# Substitutions in an antibody Fv against an acyl carrier protein

The target was the acyl carrier protein from Actinomycetes.

Target sequence: MLIDSSTVEPLVRAAIGNAMRISLQDWPADRPLEEVPDGIFDSLVRLDAVARLEQKLGAGSLDLEKGAGRLGSIASITDWIVSELGARA

Starting Fv, numbered sequentially along each chain: VH: QVQLVQSGAEVKKPGASVKLSCKASGYTSDVLRMNWVRQAPGQGLEWIGRIDLSDDFTSYAQKFQGRATLTADESTSTAYMELSSLRSEDTAVYFCAREEYWTPDDPKNYWGQGTLVTVSS VL: DIQMTQSPSSLSASVGDRVTITCRASQSVRNYLNWYQQKPGKAPKLLIYAASTLYSGVPSRFSGSGSGTDFTLTISSLQPEDFATYYCQQDFLTPYTFGQGTKVEIK

Predicted starting complex, target first:
């Protein structure tokens, strides 16, 4: 699997939607996830989403502390994941 | 209406494997979670694991880790459960069940009809 | 893992009785607590989700209460069709877990 934003963003979108138990199919990638109506985007949801991405991407433990402050949108999480996996090259 | 249709009954010998299917129809959401639950004769409900169809994320009860494998085919909306190294204690009815959504627009809970797996020598 | 302990394991009651079943979690599950009814040879049916929300089509004699670790299912006036086994289940954290069940029998 190629690791770039176009490949990773759909995976991030699915992981967050599954963790939040709500569809994010139409949610803008740069819009804050805290704004999702009737959704909860908290630390447990973030941990769940990261665990899903680790399993899907075959990655070892992704460091949530390195992502601190960057886990607010689909786009920022995508950029963080792409950066983390590129740094492991 | 959302329906879950499970594959037919199985009879197996100890040491064999079984692969069960659960086909969902009527799903319209990209957030689909399929749970597998079993019930031995005269016993309570026991959760085996869950697979999320859109990202294939899996979680298992510790007792089934390494023996159960959950997979899915998103294109056919079908989830599968394979259980290896069968023993007589695995004799049970196996259910698939949709995990409940919290949004008001989604169906809350559907269970398949159950598949009896009998393991006997 | 979060253990779910139901009480009692079984009870006998008459039509019209008020029935109370309790469920205790080994750690907080917030309101992620479901109640199921199961009759022999059938799949379980959802009664209550999110601790206290009545599922669509379920009679109003069923109610759920509690949060955190202590939960109660109440049947205000038992009907003949309510003789079944009842399970609580947490869906807060995987592995999801069920209580051991409470069999409600006619007296």
């Amino acid at each position: 699997m190629l690791i770039d934003s176009s490949t990773v963003e759909p995976l991030v979108r699915a992981a967050i939607g599954n963790a939040m138990r709500i569809s994010l199919q139409d949610w803008p990638a740069d819009r804050p996830l805290e704004e999702v109506p009737d959704g909860i985007f908290d630390s447990l949801v973030r941990l769940d989403a990261v665990a899903r991405l680790e399993q899907k991407l075959g990655a070892g433990s992704l460091d949530l502390e390195k992502g601190a402050g960057r886990l607010g949108s689909i786009a920022s999480i995508t950029d963080w994941i792409v950066s983390e996996l590129g740094a492991r090259a | 209406q959302v329906q879950l249709v499970q594959s037919g009954a199985e009879v197996k010998k100890p040491g064999a494997s079984v692969k069960l299917s659960c086909k969902a129809s009527g799903y319209t959401s990209d957030v689909l979670r399929m749970n597998w639950v079993r019930q031995a004769p005269g016993q309570g409900l026991e959760w085996i694991g869950r697979i999320d169809l859109s990202d294939d994320f899996t979680s298992y009860a510790q007792k089934f880790q390494g023996r159960a494998t959950l997979t899915a085919d998103e294109s056919t909306s079908t989830a599968y459960m394979e259980l290896s190294s069968l023993r007589s204690e695995d004799t049970a009815v196996y259910f698939c069940a949709r995990e409940e959504y919290w949004t008001p627009d989604d169906p809350k809970n559907y269970w398949g009809q159950g598949t009896l797996v009998t393991v006997s020598s | 893992d979060i253990q779910m302990t139901q009480s009692p394991s079984s009870l006998s009651a008459s039509v019209g009785d008020r029935v109370t079943i309790t469920c205790r979690a080994s750690q907080s599950v917030r309101n992620y607590l479901n109640w199921y009814q199961q009759k022999p040879g059938k799949a379980p049916k959802l009664l209550i989700y999110a601790a206290s929300t009545l599922y669509s089509g379920v009679p109003s004699r069923f109610s759920g209460s509690g949060s955190g670790t202590d939960f109660t299912l109440t049947i205000s006036s038992l009907q003949p069709e309510d003789f079944a086994t009842y399970y609580c289940q947490q869906d807060f954290l995987t592995p999801y877990t069920f209580g051991q069940g409470t069999k409600v029998e006619i007296k």

Every structure described here was predicted, and every statement about binding was inferred from those structures, with nothing measured.

1. VH Asp30Tyr/Asp55Trp was expected to reduce affinity relative to the starting design, which served as the first template. VH Asp30, in CDR-H1, had hydrogen-bonded to target Ser23. VH Asp55, in CDR-H2, had combined a hydrogen bond to target Asn18 with a salt bridge to target Arg52. A bulky, neutral indole cannot replace a carboxylate in an ion pair, which may explain the loss. However, the variant could not be placed reliably on the target and neither substitution was tested alone. The template was kept.

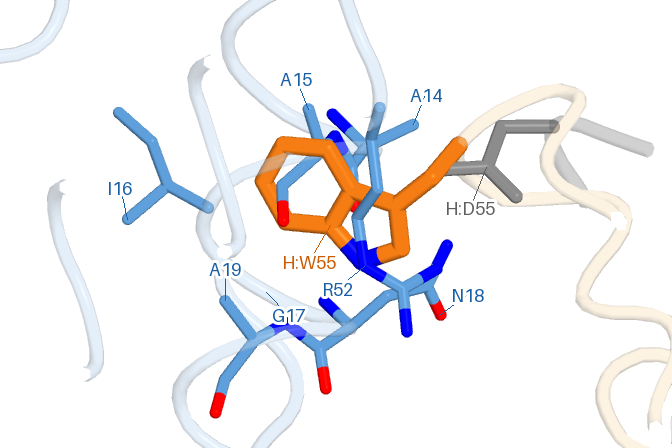
VH Asp55Trp overlaid on the template's pose near target Asn18 and Arg52, with the old side chain gray, the new one orange and target residues blue. Throughout, dashed lines are the polar contacts of just the one model drawn; the discussion ignores those that don't recur across predictions.

2. With VL Arg30Gly/Tyr32Arg, expected affinity fell. In the template's CDR-L1, Arg30 formed a salt bridge with target Asp42, and VL Tyr32 lay against target Arg21. No dependable binding mode emerged for the variant. Glycine removed the charged partner of the target aspartate, while the new arginine probably brought positive charge toward a side chain that was already positive. Either could have been costly, and both substitutions were dropped.

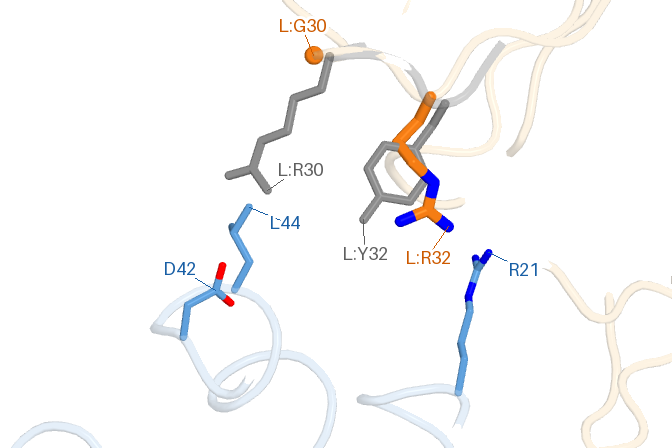
VL Arg30Gly/Tyr32Arg with target Arg21, Asp42 and Leu44.

3. The pair VH Asp30Glu/VL Asp91Glu was predicted to reduce affinity and was not adopted. VH Asp30 had hydrogen-bonded to target Ser23, and VL Asp91, in CDR-L3, had used its backbone to bond to target Arg21. Each substitution preserved the charge and added only a methylene group, yet the geometry of the complex became uncertain. This suggested that side-chain length mattered at one or both positions.

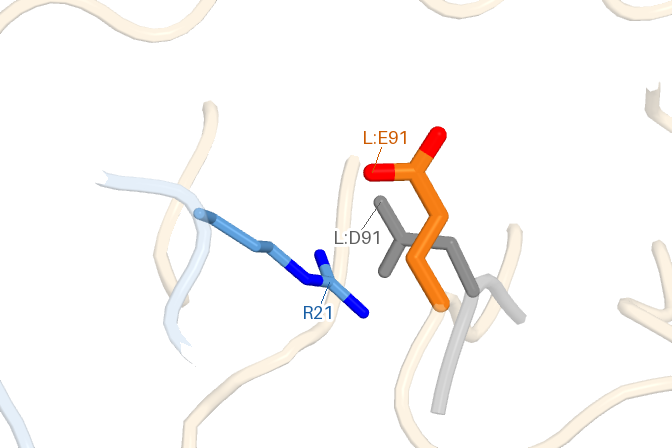
VL Asp91Glu beside target Arg21.

4. For VH Ser54Leu/Phe57Asp, both in CDR-H2, the expectation was reduced affinity. VH Ser54 had hydrogen-bonded to target Asn18, and the ring of VH Phe57 had rested on a target helix at Ala51, Arg52 and Gln55. The new contacts could not be assigned. Leucine has no hydroxyl and aspartate has no broad nonpolar face, so each plausibly lacked the chemistry its site called for. The template stood.

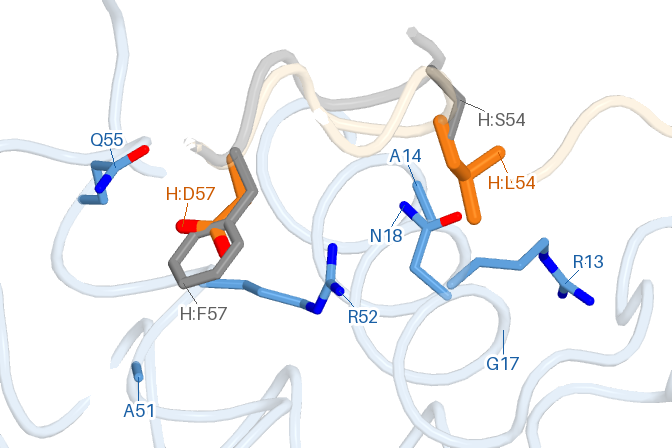
VH Ser54Leu/Phe57Asp overlaid on the template's pose near target Asn18, Ala51, Arg52 and Gln55.

5. On its own, VH Phe57Gln was expected to reduce affinity. The aromatic contact with target Ala51, Arg52 and Gln55 gave way to a complex with no well-defined arrangement, and here the loss could be traced to a single position. A flexible, polar glutamine was probably a poor substitute for a rigid ring, which can cover an alanine methyl and the aliphatic stems of longer side chains. Phenylalanine stayed in the template.

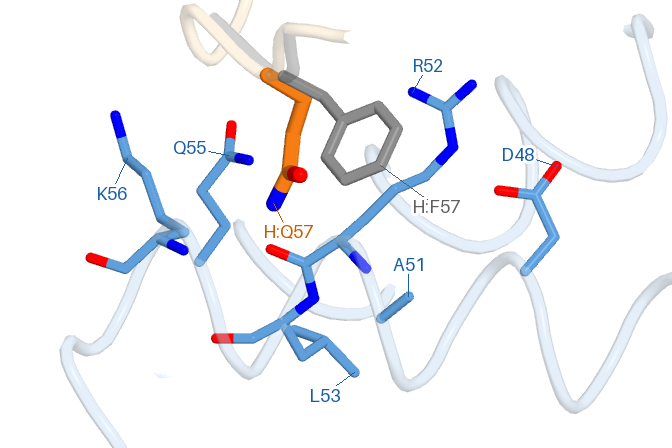
VH Phe57Gln overlaid on the template's pose beside target Ala51, Arg52 and Gln55.

6. VH Thr103Ser, in CDR-H3, was expected to enhance affinity, and the variant became the template. Threonine had only grazed target Arg21 and Ile22, and serine kept a marginal contact with the isoleucine. The new interaction appeared next door, where VH Pro104 settled against target Asp38. Removing the branching methyl group may have let the loop adjust, since the serine's own contacts did not explain the gain.

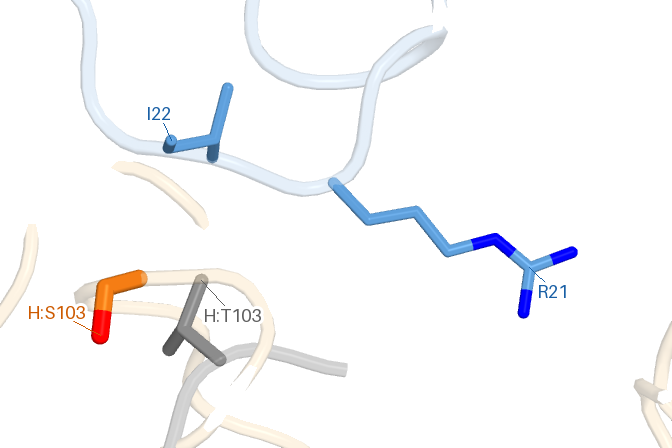
VH Thr103Ser with target Arg21 and Ile22.

7. VH Arg33His/Asp52Phe brought a large reduction in expected affinity and was set aside. VH Arg33, in CDR-H1, had hydrogen-bonded to the backbone of target Asn18 and leaned on target Arg21, although its charge lay close to those of target Arg21 and Arg52. VH Asp52, in CDR-H2, had formed a salt bridge with target Arg52. The variant gave no trustworthy complex, and this round alone could not divide the loss between the substitutions.

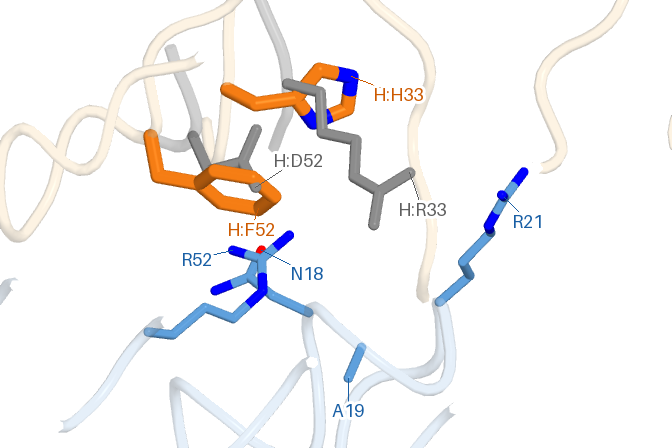
VH Arg33His/Asp52Phe overlaid on the template's pose near target Asn18, Arg21 and Arg52.

8. Introducing VH Thr58Gly/Tyr101Val was expected to reduce affinity sharply. In the template, which was retained, VH Thr58 of CDR-H2 merely brushed target Gln55, whereas VH Tyr101 of CDR-H3 packed against target Arg21. The variant's placement was uncertain. Valine cannot offer an arginine the flat face of an aromatic ring, which made it a likely source of the loss, but glycine might also have loosened CDR-H2.

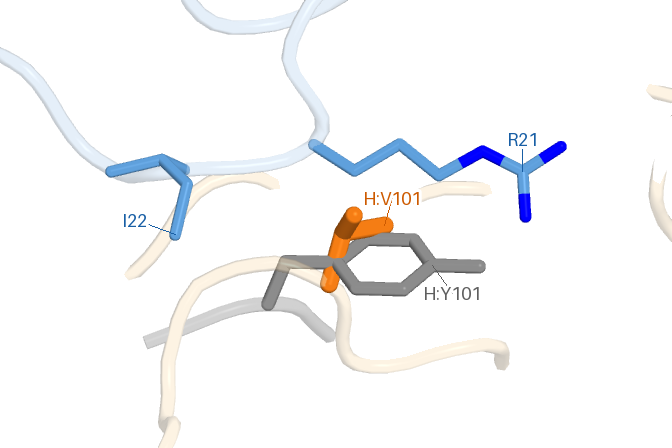
VH Tyr101Val with target Arg21 and Ile22.

9. With VH Arg33Tyr/Phe57Ser, predicted affinity dropped steeply, and neither substitution was kept. VH Arg33 had engaged target Asn18 and Arg21, while VH Phe57 covered target Arg52 and Gln55. No reliable contacts could be read for the replacements. The result agreed with rounds 4 and 5, in which polar residues also displaced the ring at VH position 57, although the bulky tyrosine may have added a penalty of its own.

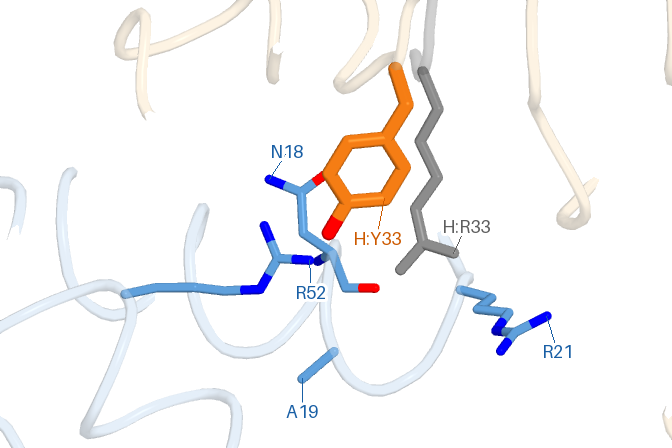
VH Arg33Tyr overlaid on the template's pose near target Asn18, Arg21 and Arg52.

10. The single substitution VH Asp52Phe was expected to reduce affinity greatly. It removed a salt bridge to target Arg52 and left no convincing bound arrangement. That target arginine lay near VH Arg33 and VH Arg50, so the carboxylate probably helped to offset a cluster of positive charges, and a phenyl ring may also have crowded the site. This substitution was sufficient to produce a loss like that of round 7. The aspartate was retained.

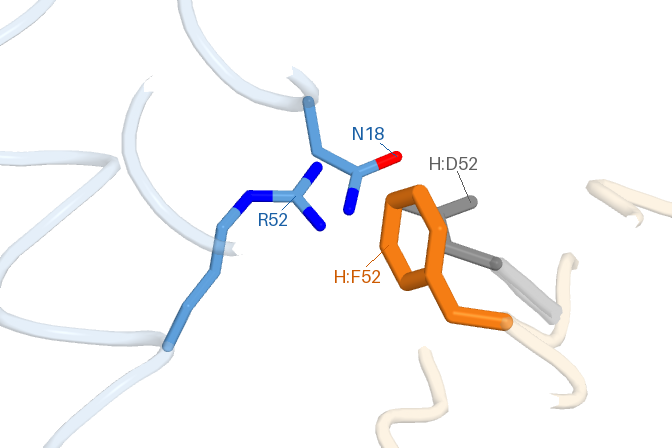
VH Asp52Phe overlaid on the template's pose beside target Asn18 and Arg52.

11. For VH Val31Ala/VL Phe92Tyr, a marked reduction in affinity was predicted. VH Val31, in CDR-H1, had nestled against target Gly17, Asn18 and Ile22, and VL Phe92, in CDR-L3, had made a hydrophobic contact with target Leu44. Alanine may have left a gap, or the tyrosine hydroxyl may have been ill suited to a nonpolar neighbor. Without a credible model of the complex, these possibilities could not be separated. The template was unchanged.

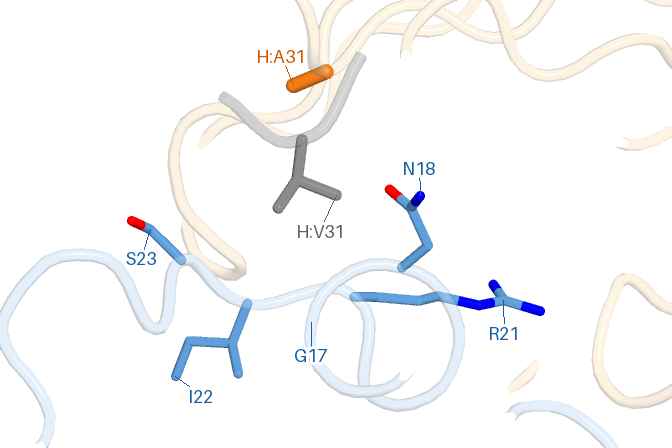
VH Val31Ala with target Gly17, Asn18, Arg21, Ile22 and Ser23.

12. VH Pro104Thr enhanced the expected affinity and joined VH Thr103Ser in the template. The proline had touched target Ile22 and Asp38, whereas threonine made no persistent contact with the target. Meanwhile, the adjacent VH Ser103 came to rest on target Ser23. Releasing the backbone constraint of proline may have allowed CDR-H3 to sit more favorably, so the benefit appeared indirect, as in round 6.

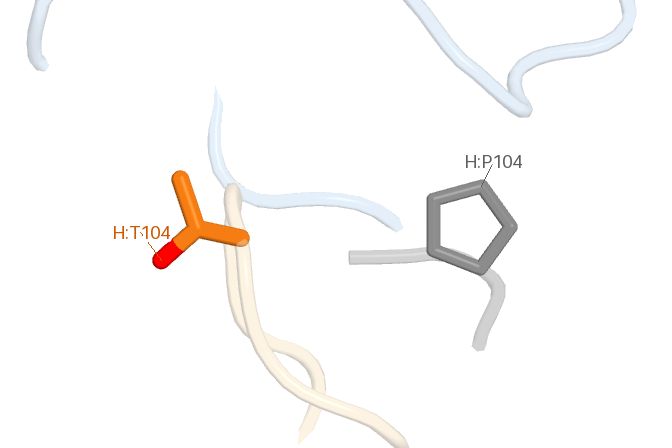
VH Pro104Thr, with the earlier binder overlaid on the variant's pose.

13. The combination VH Ser29Tyr/VL Phe92Glu was expected to reduce affinity severely and was discarded. VH Ser29, in CDR-H1, had scarcely reached target Ser23, while VL Phe92 had lain against target Leu44. How the variant would sit remained unresolved. A carboxylate is costly to desolvate beside leucine, and this round and round 11 both fitted a preference for a nonpolar ring at VL position 92. In each case, however, a second substitution could have contributed.

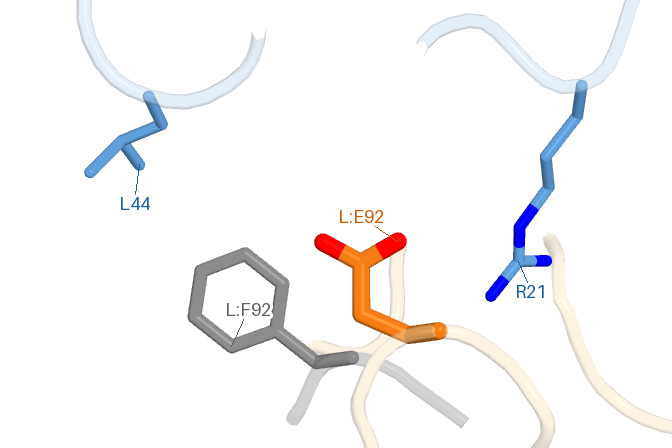
VL Phe92Glu with target Arg21 and Leu44.

14. VH Phe57Trp/Trp102Tyr was expected to enhance affinity, and both substitutions were carried forward. Where VH Phe57 had covered target Arg52 and Gln55 in the template, the larger indole also reached target Ala51. In CDR-H3, VH Trp102 had made only glancing contact with target Ile22 and Ser23, but the tyrosine formed a backbone-to-backbone hydrogen bond with that serine. Wider coverage of the helix and a closer approach of the loop were both plausible sources of the gain, and neither was isolated.

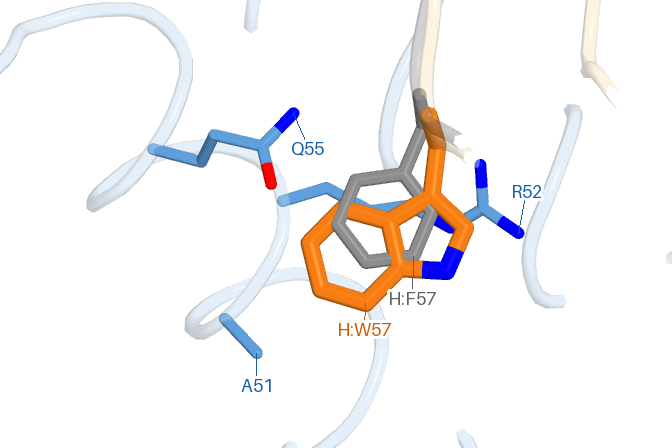
VH Phe57Trp with target Ala51, Arg52 and Gln55.

15. With VH Asp30Gly/Arg33His, expected affinity rose, giving a new template. VH Asp30 had hydrogen-bonded to target Ser23 and touched target Gln25, and glycine maintained neither contact. VH His33 hydrogen-bonded to target Asn18 and still lay against target Arg21, but without the like-charge proximity to target Arg21 and Arg52. A largely neutral histidine may therefore have relieved repulsion while preserving useful contacts, although added flexibility from glycine could also have helped. The result pointed to VH Asp52Phe as the main liability in round 7.

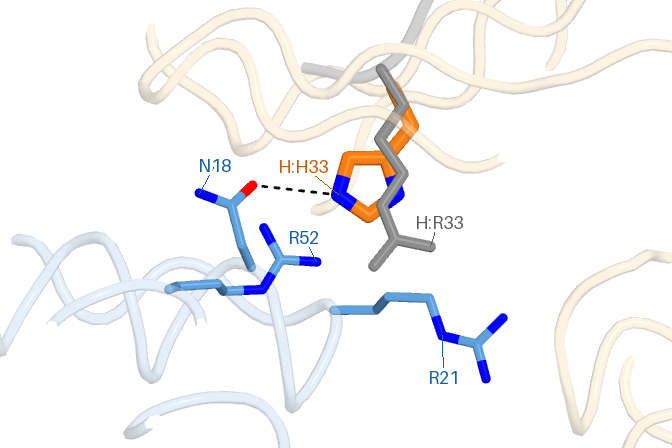
VH Arg33His with target Asn18, Arg21 and Arg52.

16. VH Val31Met was expected to reduce affinity substantially, so valine was kept. It had fitted against target Gly17, Asn18 and Ser23, whereas the methionine variant could not be positioned with confidence. A glycine in a helix lets a partner come close to the backbone, and the longer side chain may have been too much for that shallow surface. Together with the paired alanine substitution in round 11, this suggested a narrow tolerance for size.

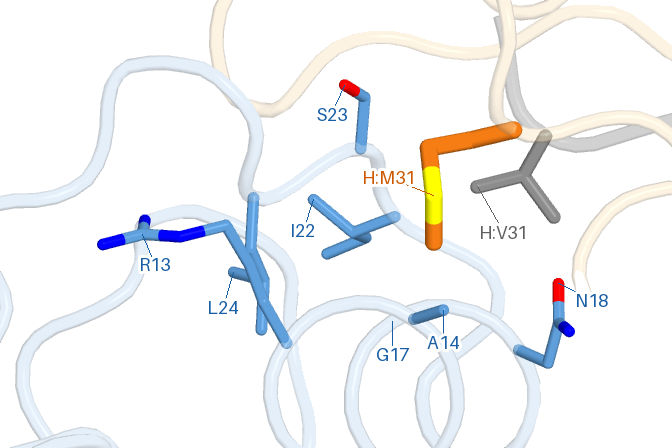
VH Val31Met with nearby target residues, including Gly17, Asn18, Ile22 and Ser23.

The best design overall was the template from round 15, whose expected affinity was far greater than that of the starting Fv. It carried VH Asp30Gly/Arg33His/Phe57Trp/Trp102Tyr/Thr103Ser/Pro104Thr with VL unchanged, and its interface was predicted with confidence.

Final Fv: VH: QVQLVQSGAEVKKPGASVKLSCKASGYTSGVLHMNWVRQAPGQGLEWIGRIDLSDDWTSYAQKFQGRATLTADESTSTAYMELSSLRSEDTAVYFCAREEYYSTDDPKNYWGQGTLVTVSS VL: DIQMTQSPSSLSASVGDRVTITCRASQSVRNYLNWYQQKPGKAPKLLIYAASTLYSGVPSRFSGSGSGTDFTLTISSLQPEDFATYYCQQDFLTPYTFGQGTKVEIK

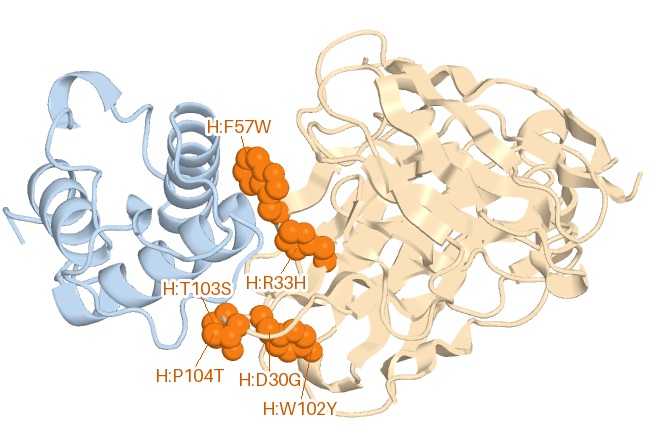
The whole final complex, with the target pale blue, the binder pale orange and the side chains that differ from the start as orange spheres.

Taken together, the predictions favored a binder organized around target Arg21 and Arg52. Target Arg52 was met by the carboxylates of VH Asp52 and Asp55, with a large aromatic residue at VH position 57 covering its helix. Target Arg21 was surrounded by the rings of VH His33, VH Tyr101 and VL Tyr32, and was held by a salt bridge and backbone hydrogen bond with VL Asp91 and a hydrogen bond with VL Tyr96. Target Asn18 drew on the polar groups of VH His33, Ser54 and Asp55. Elsewhere, the preferred design kept a compact valine at VH position 31, the cationic VL Arg30 opposite target Asp42, and the nonpolar VL Phe92 against target Leu44. In CDR-H3, the predictions favored VH Tyr102, Ser103 and Thr104, a stretch that met target Ser23 through its first two residues.

The changes most clearly disfavored, because they were tested singly, were phenylalanine for the acid at VH position 52, glutamine for the ring at VH position 57 and methionine for the valine at VH position 31. Paired substitutions suggested, less firmly, avoiding positive charge or the loss of aromatic packing near target Arg21, as well as polar groups against target Leu44.